Designing a minibinder for a bacterial STAS/SEC14 domain protein

The starting design is an 80-residue helical minibinder that sits against a mostly helical face of its target, a bacterial STAS/SEC14 domain-containing protein. The structures and outcomes described here are all model predictions, with no experiment behind them.

Target sequence: MPYRIEYIENEGGLIVSWTGKIAADEVIQSYRDRFAPLERLKKLRYIITDYTEMEVFELKPEDIKIIAAISNHAAKNNRDLFAVAIMPKDFAFGLARMFQSYADDDTTGWHTLVTRTRKEAEEWLYGALSPDLKFRNP

Starting binder: MLTRKELAELFVSELIKVYNEQGRAGAVEYIDQTLDALAERGIMSAEDKEEIAERLNDPEDKNGFSFALYRVFRFLKRRN

Backbone model:
């Protein structure tokens, strides 16, 4: 499986890490997996989605609409989530910025950011949530 | 008949396909062709085309690709 989900329970954090070629159905499934446990979803404060080791990005606009629908449904159980994507490569960064402009289809109300580095993502979360975040289990 | 939103979505779909098949160089050529087409149809001024193309084709501008992609998308979508 080209992604790994790590739950950092004491921080209400999720880190989703990608490697290799990424098919649309795998990205869609990762959104179902990250939100499936309802009690976890209710406790989440942040999600970091790390695409640093991603080689190929095969999402289409129709896939983005499905992802938005999954997220909108999840938002009914958590209205105050901080979601940041790490996109070091210029092409992926540009695509992610364009997907943010699909705001008409995304009604979660979540706080979102696209960054190029893990450090930038963590700094944003420090400012938004807490400087005590460790982004790892003890 | 495609709406402006549908044209923008088609551009993104084709760009992703070109990138996966031909790499970054192919994607740059596709964006350049799109800039030419937009300028020929009067949707984009020659000044805007030149600004975007200059940043897109500058190997030292690490934000040039994302700038060009965003600008072309905005011209296609007419949202602000």
């Amino acid at each position: 499986m080209p992604y790994r989900i790590e739950y950092i329970e004491n921080e209400g954090g999720l880190i989703v890490s990608w490697t290799g070629k990424i098919a649309a159905d795998e990205v869609i499934q990762s959104y179902r997996d990250r939100f499936a446990p309802l009690e976890r979803l209710k406790k989440l404060r942040y999600i970091i989605t790390d695409y640093t080791e991603m080689e190929v990005f095969e999402l289409k606009p129709e896939d983005i609409k499905i992802i938005a629908a999954i997220s909108n449904h999840a938002a009914k159980n958590n209205r105050d989530l901080f979601a940041v994507a790490i996109m070091p490569k210029d092409f992926a960064f540009g695509l992610a910025r364009m997907f943010q402009s699909y705001a008409d289809d995304d009604t979660t109300g979540w706080h979102t950011l696209v960054t190029r580095t893990r450090k930038e993502a963590e700094e944003w979360l420090y400012g938004a949530l807490s400087p005590d975040l460790k982004f790892r289990n003890p | 008949m495609l709406t402006r939103k549908e044209l923008a979505e088609l551009f993104v779909s084709e760009l992703i396909k070109v990138y996966n098949e031909q790499g970054r160089a192919g994607a740059v050529e596709y964006i350049d062709q799109t800039l030419d087409a937009l300028a020929e149809r009067g949707i984009m001024s020659a000044e805007d085309k030149e600004e975007i193309a200059e940043r897109l084709n500058d190997p030292e501008d690490k934000n040039g690709f994302s700038f060009a992609l965003y600008r072309v998308f905005r011209f296609l979508k007419r949202r602000n």

The binder makes contact mainly through helices 1 and 4. On helix 1, V12, L15, I16 and Y19 lie against a hydrophobic patch formed by the target's F91, L95, M98 and F99. On helix 4, F65, S66, L69 and F73 follow the target from D90 to Y102. The binder's E9 and R24 form salt bridges with the target's K65 and D90, respectively. Each trial makes replacements in the baseline, the best design so far, and is compared with it.

Q: What's the call on S66G with K77L: keep, cut, or indifferent?

A: Cut; predicted binding worsens. In the baseline, both sit on helix 4: S66 rests on the target's F93 and hydrogen-bonds through its backbone to D90, while K77 grazes the target's Y102 and D104. The variant has no reliable pose. Glycine removes a side chain and tends to loosen helices, but either replacement could be responsible.

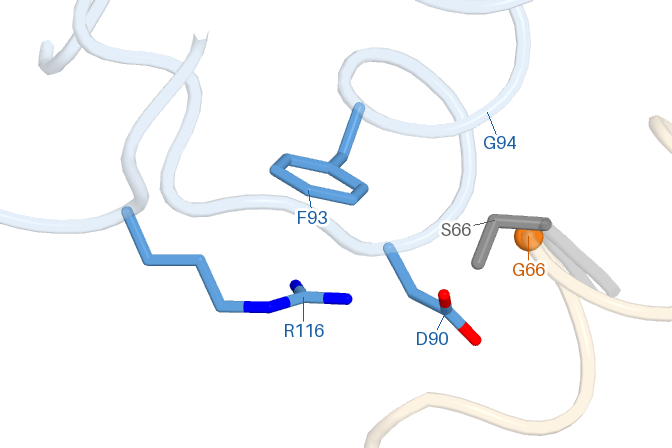
S66G near the target's D90, F93, G94 and R116, with the old side chain in gray, the new one in orange and target residues in blue. Only one of the repeated predictions is pictured each time, with dashes for its possible hydrogen bonds; the discussion ignores those that don't recur across predictions.

Q: Is K77W affinity-enhancing, affinity-reducing, or affinity-neutral?

A: Affinity-neutral, by prediction. Tryptophan offers a broad ring where lysine only brushes the target's Y102, but the model cannot place this variant confidently, so any new contact is uncertain. The baseline stays.

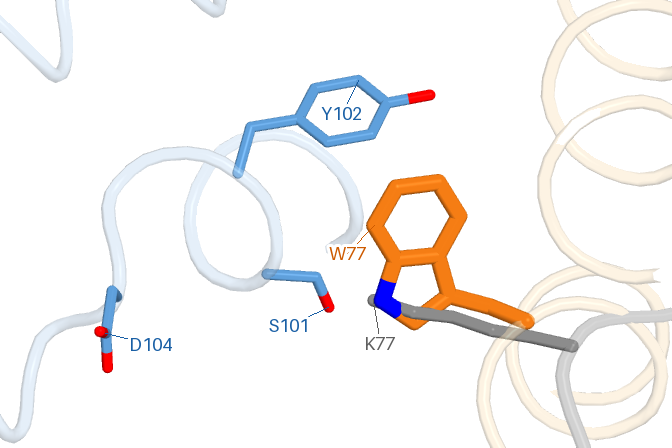
K77W beside the target's S101, Y102 and D104.

Q: Does S66A reduce the binder's affinity for the target?

A: No, it leaves predicted affinity about as is. Alanine still rests on the target's F93, suggesting that the serine hydroxyl is dispensable, though the backbone bond to D90 goes. The binder's E9 gains a hydrogen bond to the target's Y102, while its N20 loses one to the backbone of the target's F57. The replacement is not kept.

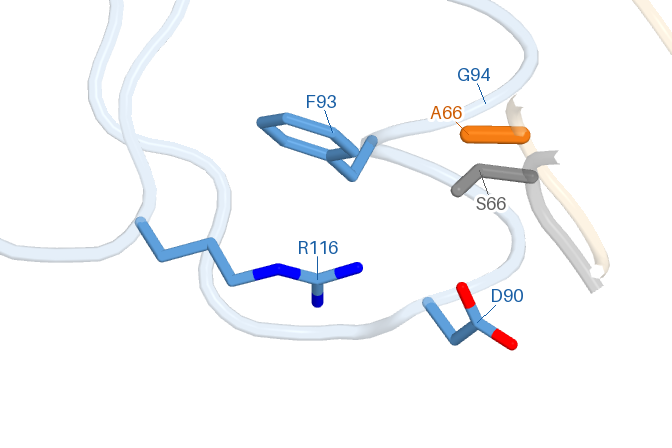
S66A among the target's D90, F93, G94 and R116.

Q: True or false: compared with the baseline, N63H changes binding very little.

A: True, as computed. N63, on helix 4, hydrogen-bonds to R116 in a target loop. Histidine can also make hydrogen bonds, but with no dependable pose we cannot tell whether it does so here. Asparagine stays.

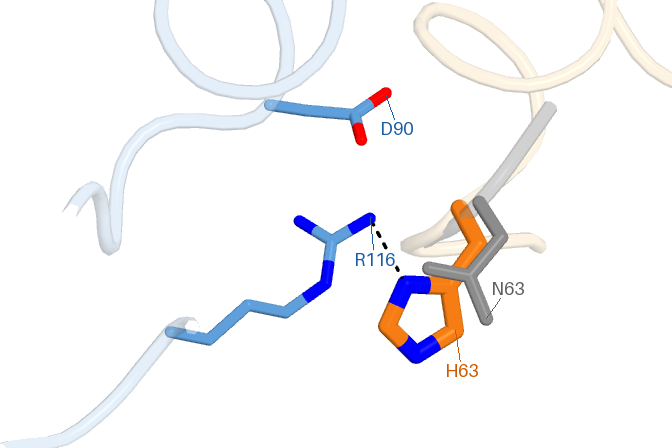
N63H next to the target's D90 and R116.

Q: Do F65V and S66L together make a better binder?

A: No, a worse one, the model predicts. The binder's F65 lies against the target's D90 and F91, with S66 against F93. Valine shrinks the first side chain and leucine enlarges the second, so a gap or crowding could be at fault. The variant's pose is too uncertain to say.

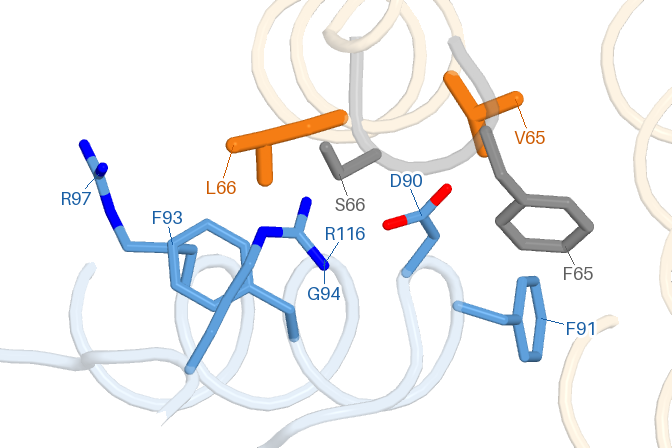
F65V and S66L with the target's D90, F91, F93, G94, R97 and R116.

Q: What would you expect from E9D combined with K77W?

A: Expect stronger binding, probably. On helix 1, the shorter D9 preserves glutamate's contact with the target's P61 and salt bridge to K65, and adds a hydrogen bond to Y102. W77 now lies against the target's S101 and Y102, engaging that tyrosine from the other helix. The binder's Y70 also settles on the target's R97 and M98, and its L69 reaches F91, although the binder's N20, K62 and S66 lose contacts.

K77W alone was neutral and E9D has no solo trial, so the gain may come from aspartate or from the combination. Both enter the baseline.

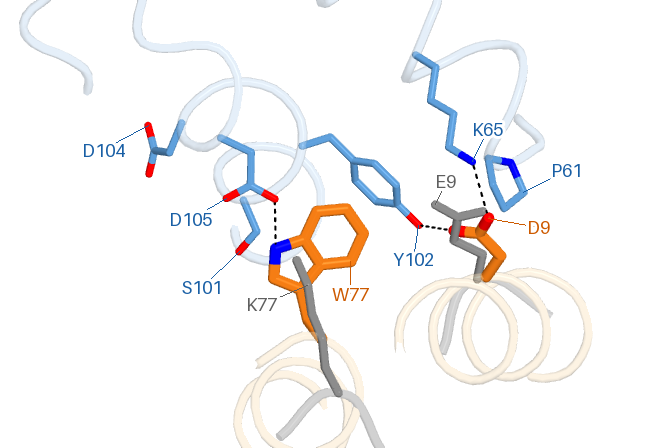
E9D and K77W with the target's P61, K65, S101, Y102, D104 and D105.

Q: Keep, cut, or indifferent on F11M?

A: Cut; modelled binding worsens. Either side chain at this helix 1 position only skims the target's M98. The binder's Y70 loses its hold on that methionine, while its S66 regains the target's F93. The rigid ring may support neighbouring side chains better than flexible methionine does, but the direct contacts explain little.

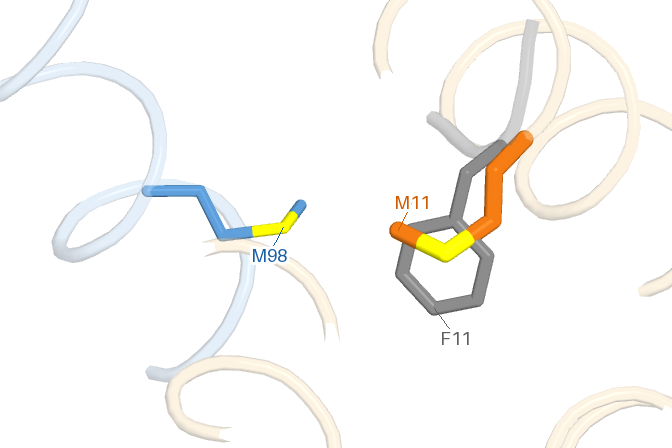
F11M near the target's M98.

Q: How would you categorise V12I with W77R: affinity-enhancing, reducing, or neutral?

A: Affinity-reducing, in the prediction. I12 keeps valine's contacts with the target's P61, M98 and F99 and adds Y102. But R77 hardly reaches Y102, where tryptophan lay against it. The binder's Y70 also leaves the target's M98, and its R74 loses a hydrogen bond to the target's S101. Losing the ring is a plausible cause, though the two replacements are not separated.

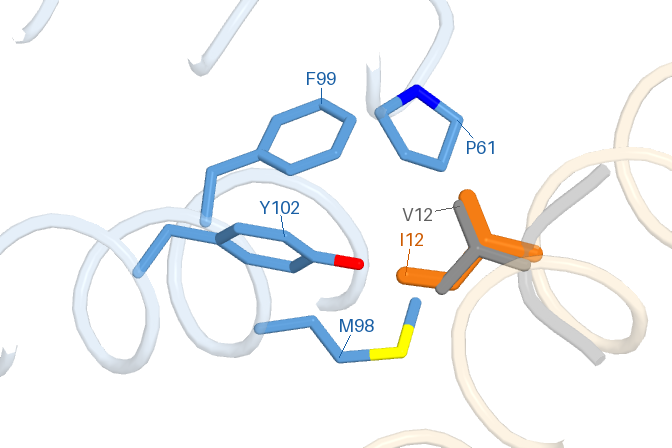
V12I with the target's P61, M98, F99 and Y102.

Q: Does W77L lower the binder's affinity?

A: Yes, it lowers predicted affinity. Leucine makes no lasting contact where tryptophan covered the target's S101 and Y102, so hydrophobicity without reach seems insufficient. The binder's L69 and Y70 lose contact with the target's F91 and M98, respectively, and its K5 comes near the target's K65, a like charge.

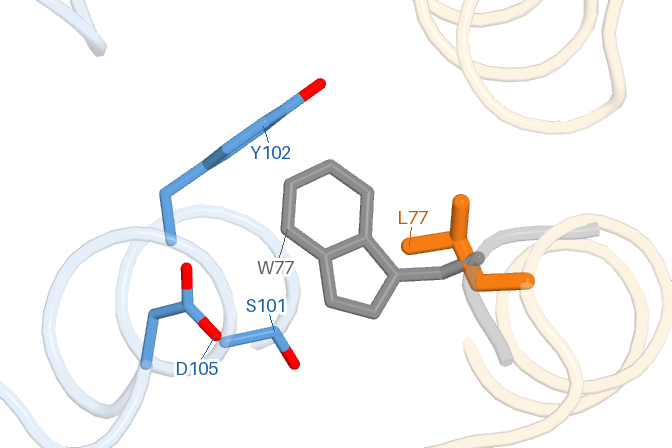
W77L beside the target's S101, Y102 and D105.

Q: True or false: Y19D makes little difference to binding.

A: False; predicted binding deteriorates sharply. Y19, on helix 1, rests against the target's F91. Aspartate swaps that aromatic surface for a short, charged group, probably a poor neighbour for a hydrophobic ring. No convincing pose emerges.

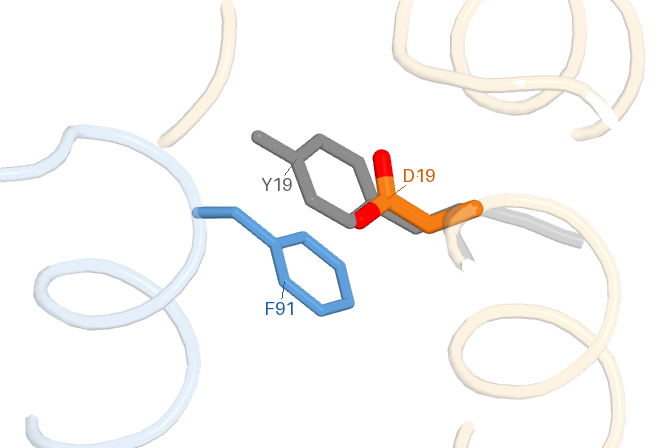
Y19D next to the target's F91.

Q: Does S13N with S66A make this a better binder?

A: Yes, according to the model. On helix 1, serine barely reaches the target's P61, while the longer N13 sits against it. A66 rests on the target's F93, which this baseline's serine only grazes, and the binder's I16 picks up the target's K60. S66A was neutral in the starting design, which hints at a role for N13, but the background has since changed. Both are carried forward.

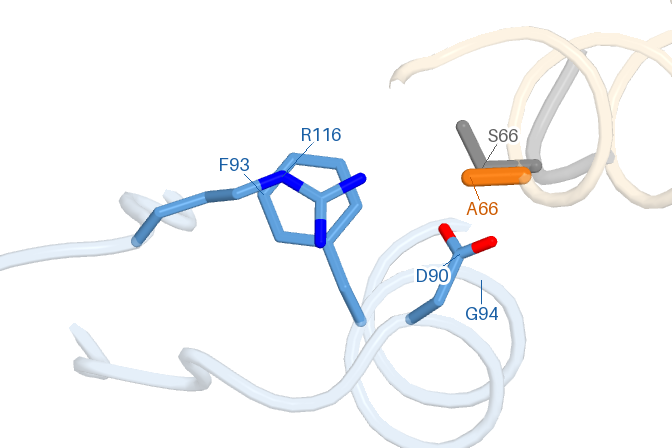
S66A with the target's D90, F93, G94 and R116.

Q: What would you expect if F65H and W77F were applied together?

A: Expect much weaker binding, most likely. Histidine puts a smaller, more polar ring where phenylalanine meets the target's D90 and F91. Phenylalanine shrinks the ring that covers the target's S101 and Y102. Both ends of the helix 4 contact surface change at once, and with no trustworthy pose the blame cannot be divided.

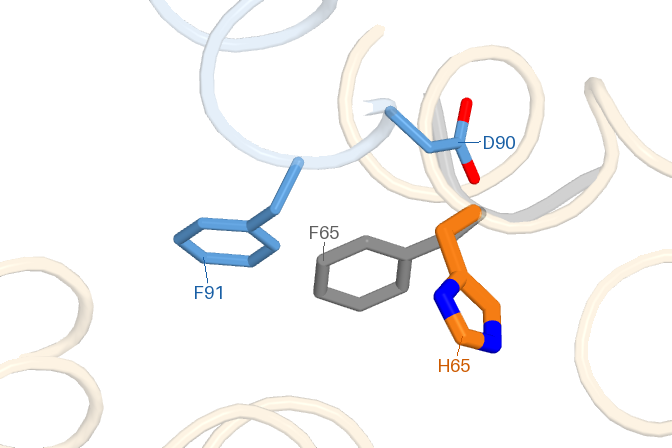
F65H beside the target's D90 and F91.

Q: Your call on I16G with K62E: keep, cut, or indifferent?

A: Cut; computed binding worsens greatly. The binder's I16 lies against the target's K60 and L95, and glycine removes that side chain while probably weakening helix 1. K62E reverses a charge in a binder loop that skirts the target's D90 and R116. The lost hydrophobic bulk looks the likelier cause, but it is not isolated and the variant's placement is uncertain.

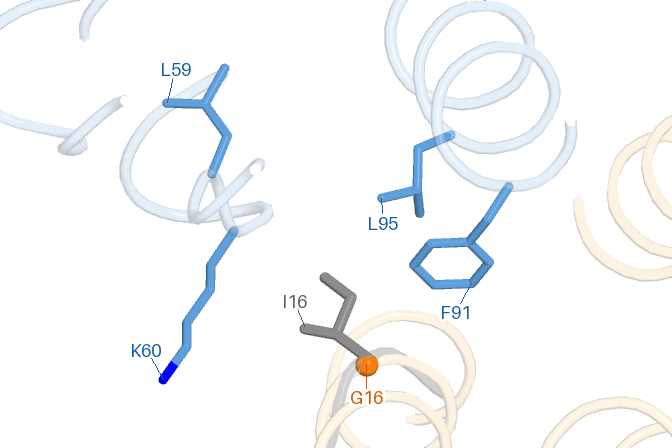
I16G, with the variant laid onto the earlier design's pose, near the target's L59, K60, F91 and L95.

Q: Which category fits L35M: affinity-enhancing, reducing, or neutral?

A: Affinity-enhancing, by prediction. Neither leucine nor methionine at this helix 2 position keeps in contact with the target, so the interface offers no explanation. Methionine may fit the binder's own fold better. M35 joins the baseline.

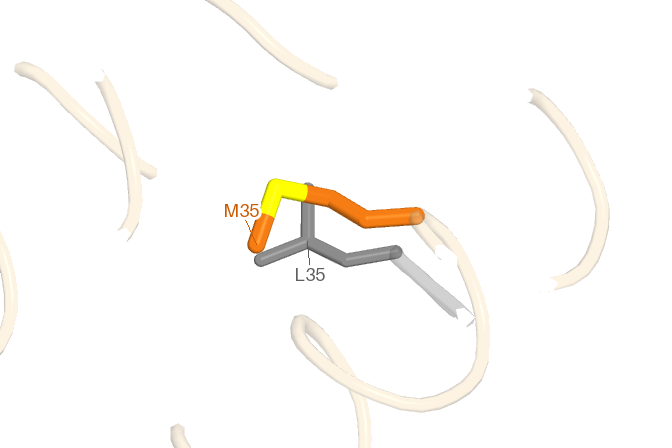
L35M, with no target residue close enough to draw.

Q: Does F65V alone reduce affinity for the target?

A: Yes, the predicted drop is large. Valine makes a backbone hydrogen bond to the target's D90 but gives up phenylalanine's packing against D90 and F91. New contacts from the binder's A66 to the target's D90, and from its V12 to M98, do not compensate. With this replacement isolated, the large ring appears important, in keeping with both earlier pairs that removed it.

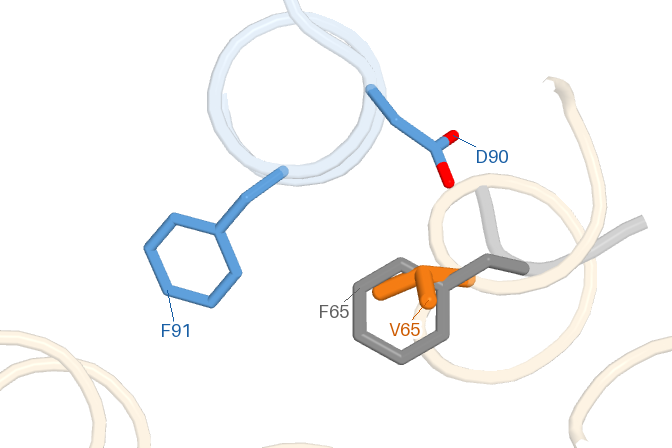
F65V next to the target's D90 and F91.

Q: True or false: Y19V with W77H barely changes binding.

A: False; modelled binding deteriorates badly. V19 still touches the target's F91 and adds L95, but H77 meets the target's D105 instead of S101 and Y102. Helix 1 rearranges its contacts: D9 loses its salt bridge, L15 trades the target's F91 for M98, and I16 leaves the target's L95. The smaller side chains seem to seat the binder differently, though neither can be singled out.

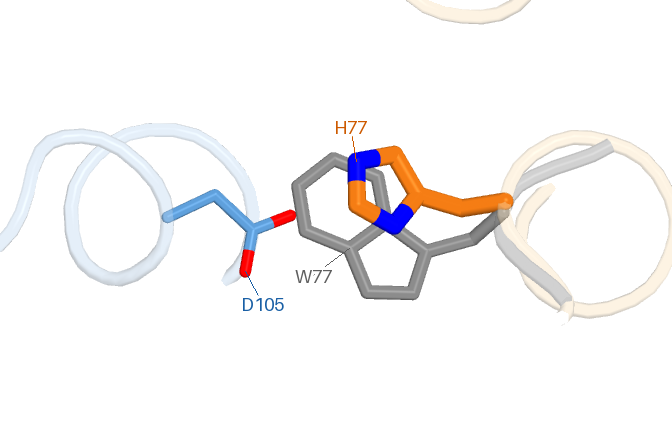
W77H near the target's D105, with the old binder laid onto the new pose.

Q: Does L76I make the binder better?

A: Yes, it is predicted to. Neither side chain at this helix 4 position has a persistent target contact, yet the binder's F11 and L15 now both press on the target's M98. Isoleucine's different branching may adjust how helices 1 and 4 fit together. I76 is kept.

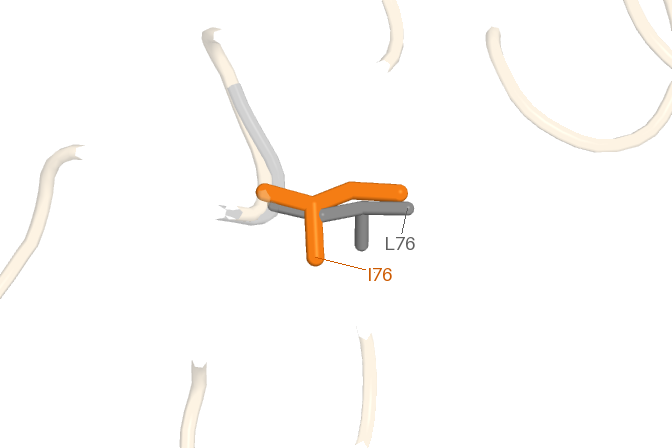
L76I, with no target residue near enough to show.

Q: What would you expect from W77F on its own?

A: Expect far weaker binding, probably. Phenylalanine keeps contact with the target's Y102 but not S101. The binder's F11 and L15 come off the target's M98, and its I16 off K60, although its L69 gains the target's G94. A single ring apparently cannot substitute for tryptophan's larger fused pair, so W77 stays.

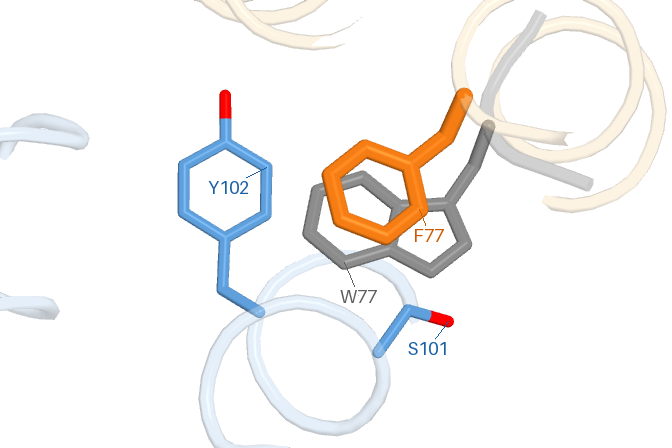
W77F beside the target's S101 and Y102.

The best design overall is the baseline reached with L76I, carrying E9D, S13N, L35M, S66A, L76I and K77W. It is predicted to bind far better than the start, with a confidently modelled interface.

Final binder: MLTRKELADLFVNELIKVYNEQGRAGAVEYIDQTMDALAERGIMSAEDKEEIAERLNDPEDKNGFAFALYRVFRFIWRRN

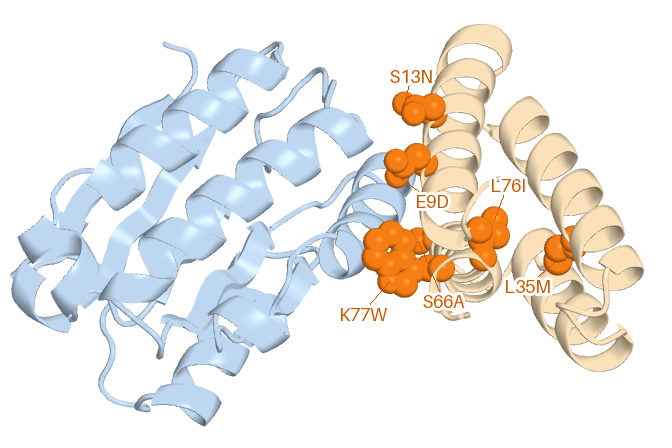
The whole final complex, with the target in pale blue, the binder in pale orange and the side chains that differ from the start as orange spheres.

The predictions favor a binder that covers the target's hydrophobic stretch from F91 to Y102, with large rings at both ends. At one end, the binder's F65 and Y19 meet the target's F91. At the other, W77 and F73 cover the target's S101 and Y102, with tryptophan's value evident in designs that carry D9. In between, the binder's F11, L15, I16, L69 and Y70 supply hydrophobic surface around the target's L95 and M98. Small A66 suits the target's F93, and V12 and N13 sit against its P61.

Polar contacts line the edge, although most were not probed singly. The binder's acidic D9 pairs with the target's K65 and Y102, its R24 with D90, its N63 with R116 and its R74 with S101. Away from the interface, the predictions prefer M35 and I76. They argue against shrinking the rings at binder positions 65 and 77, putting aspartate at 19 or swapping F11 for methionine. Glycine at 16 or 66 also looks risky, though each was tried only alongside another replacement.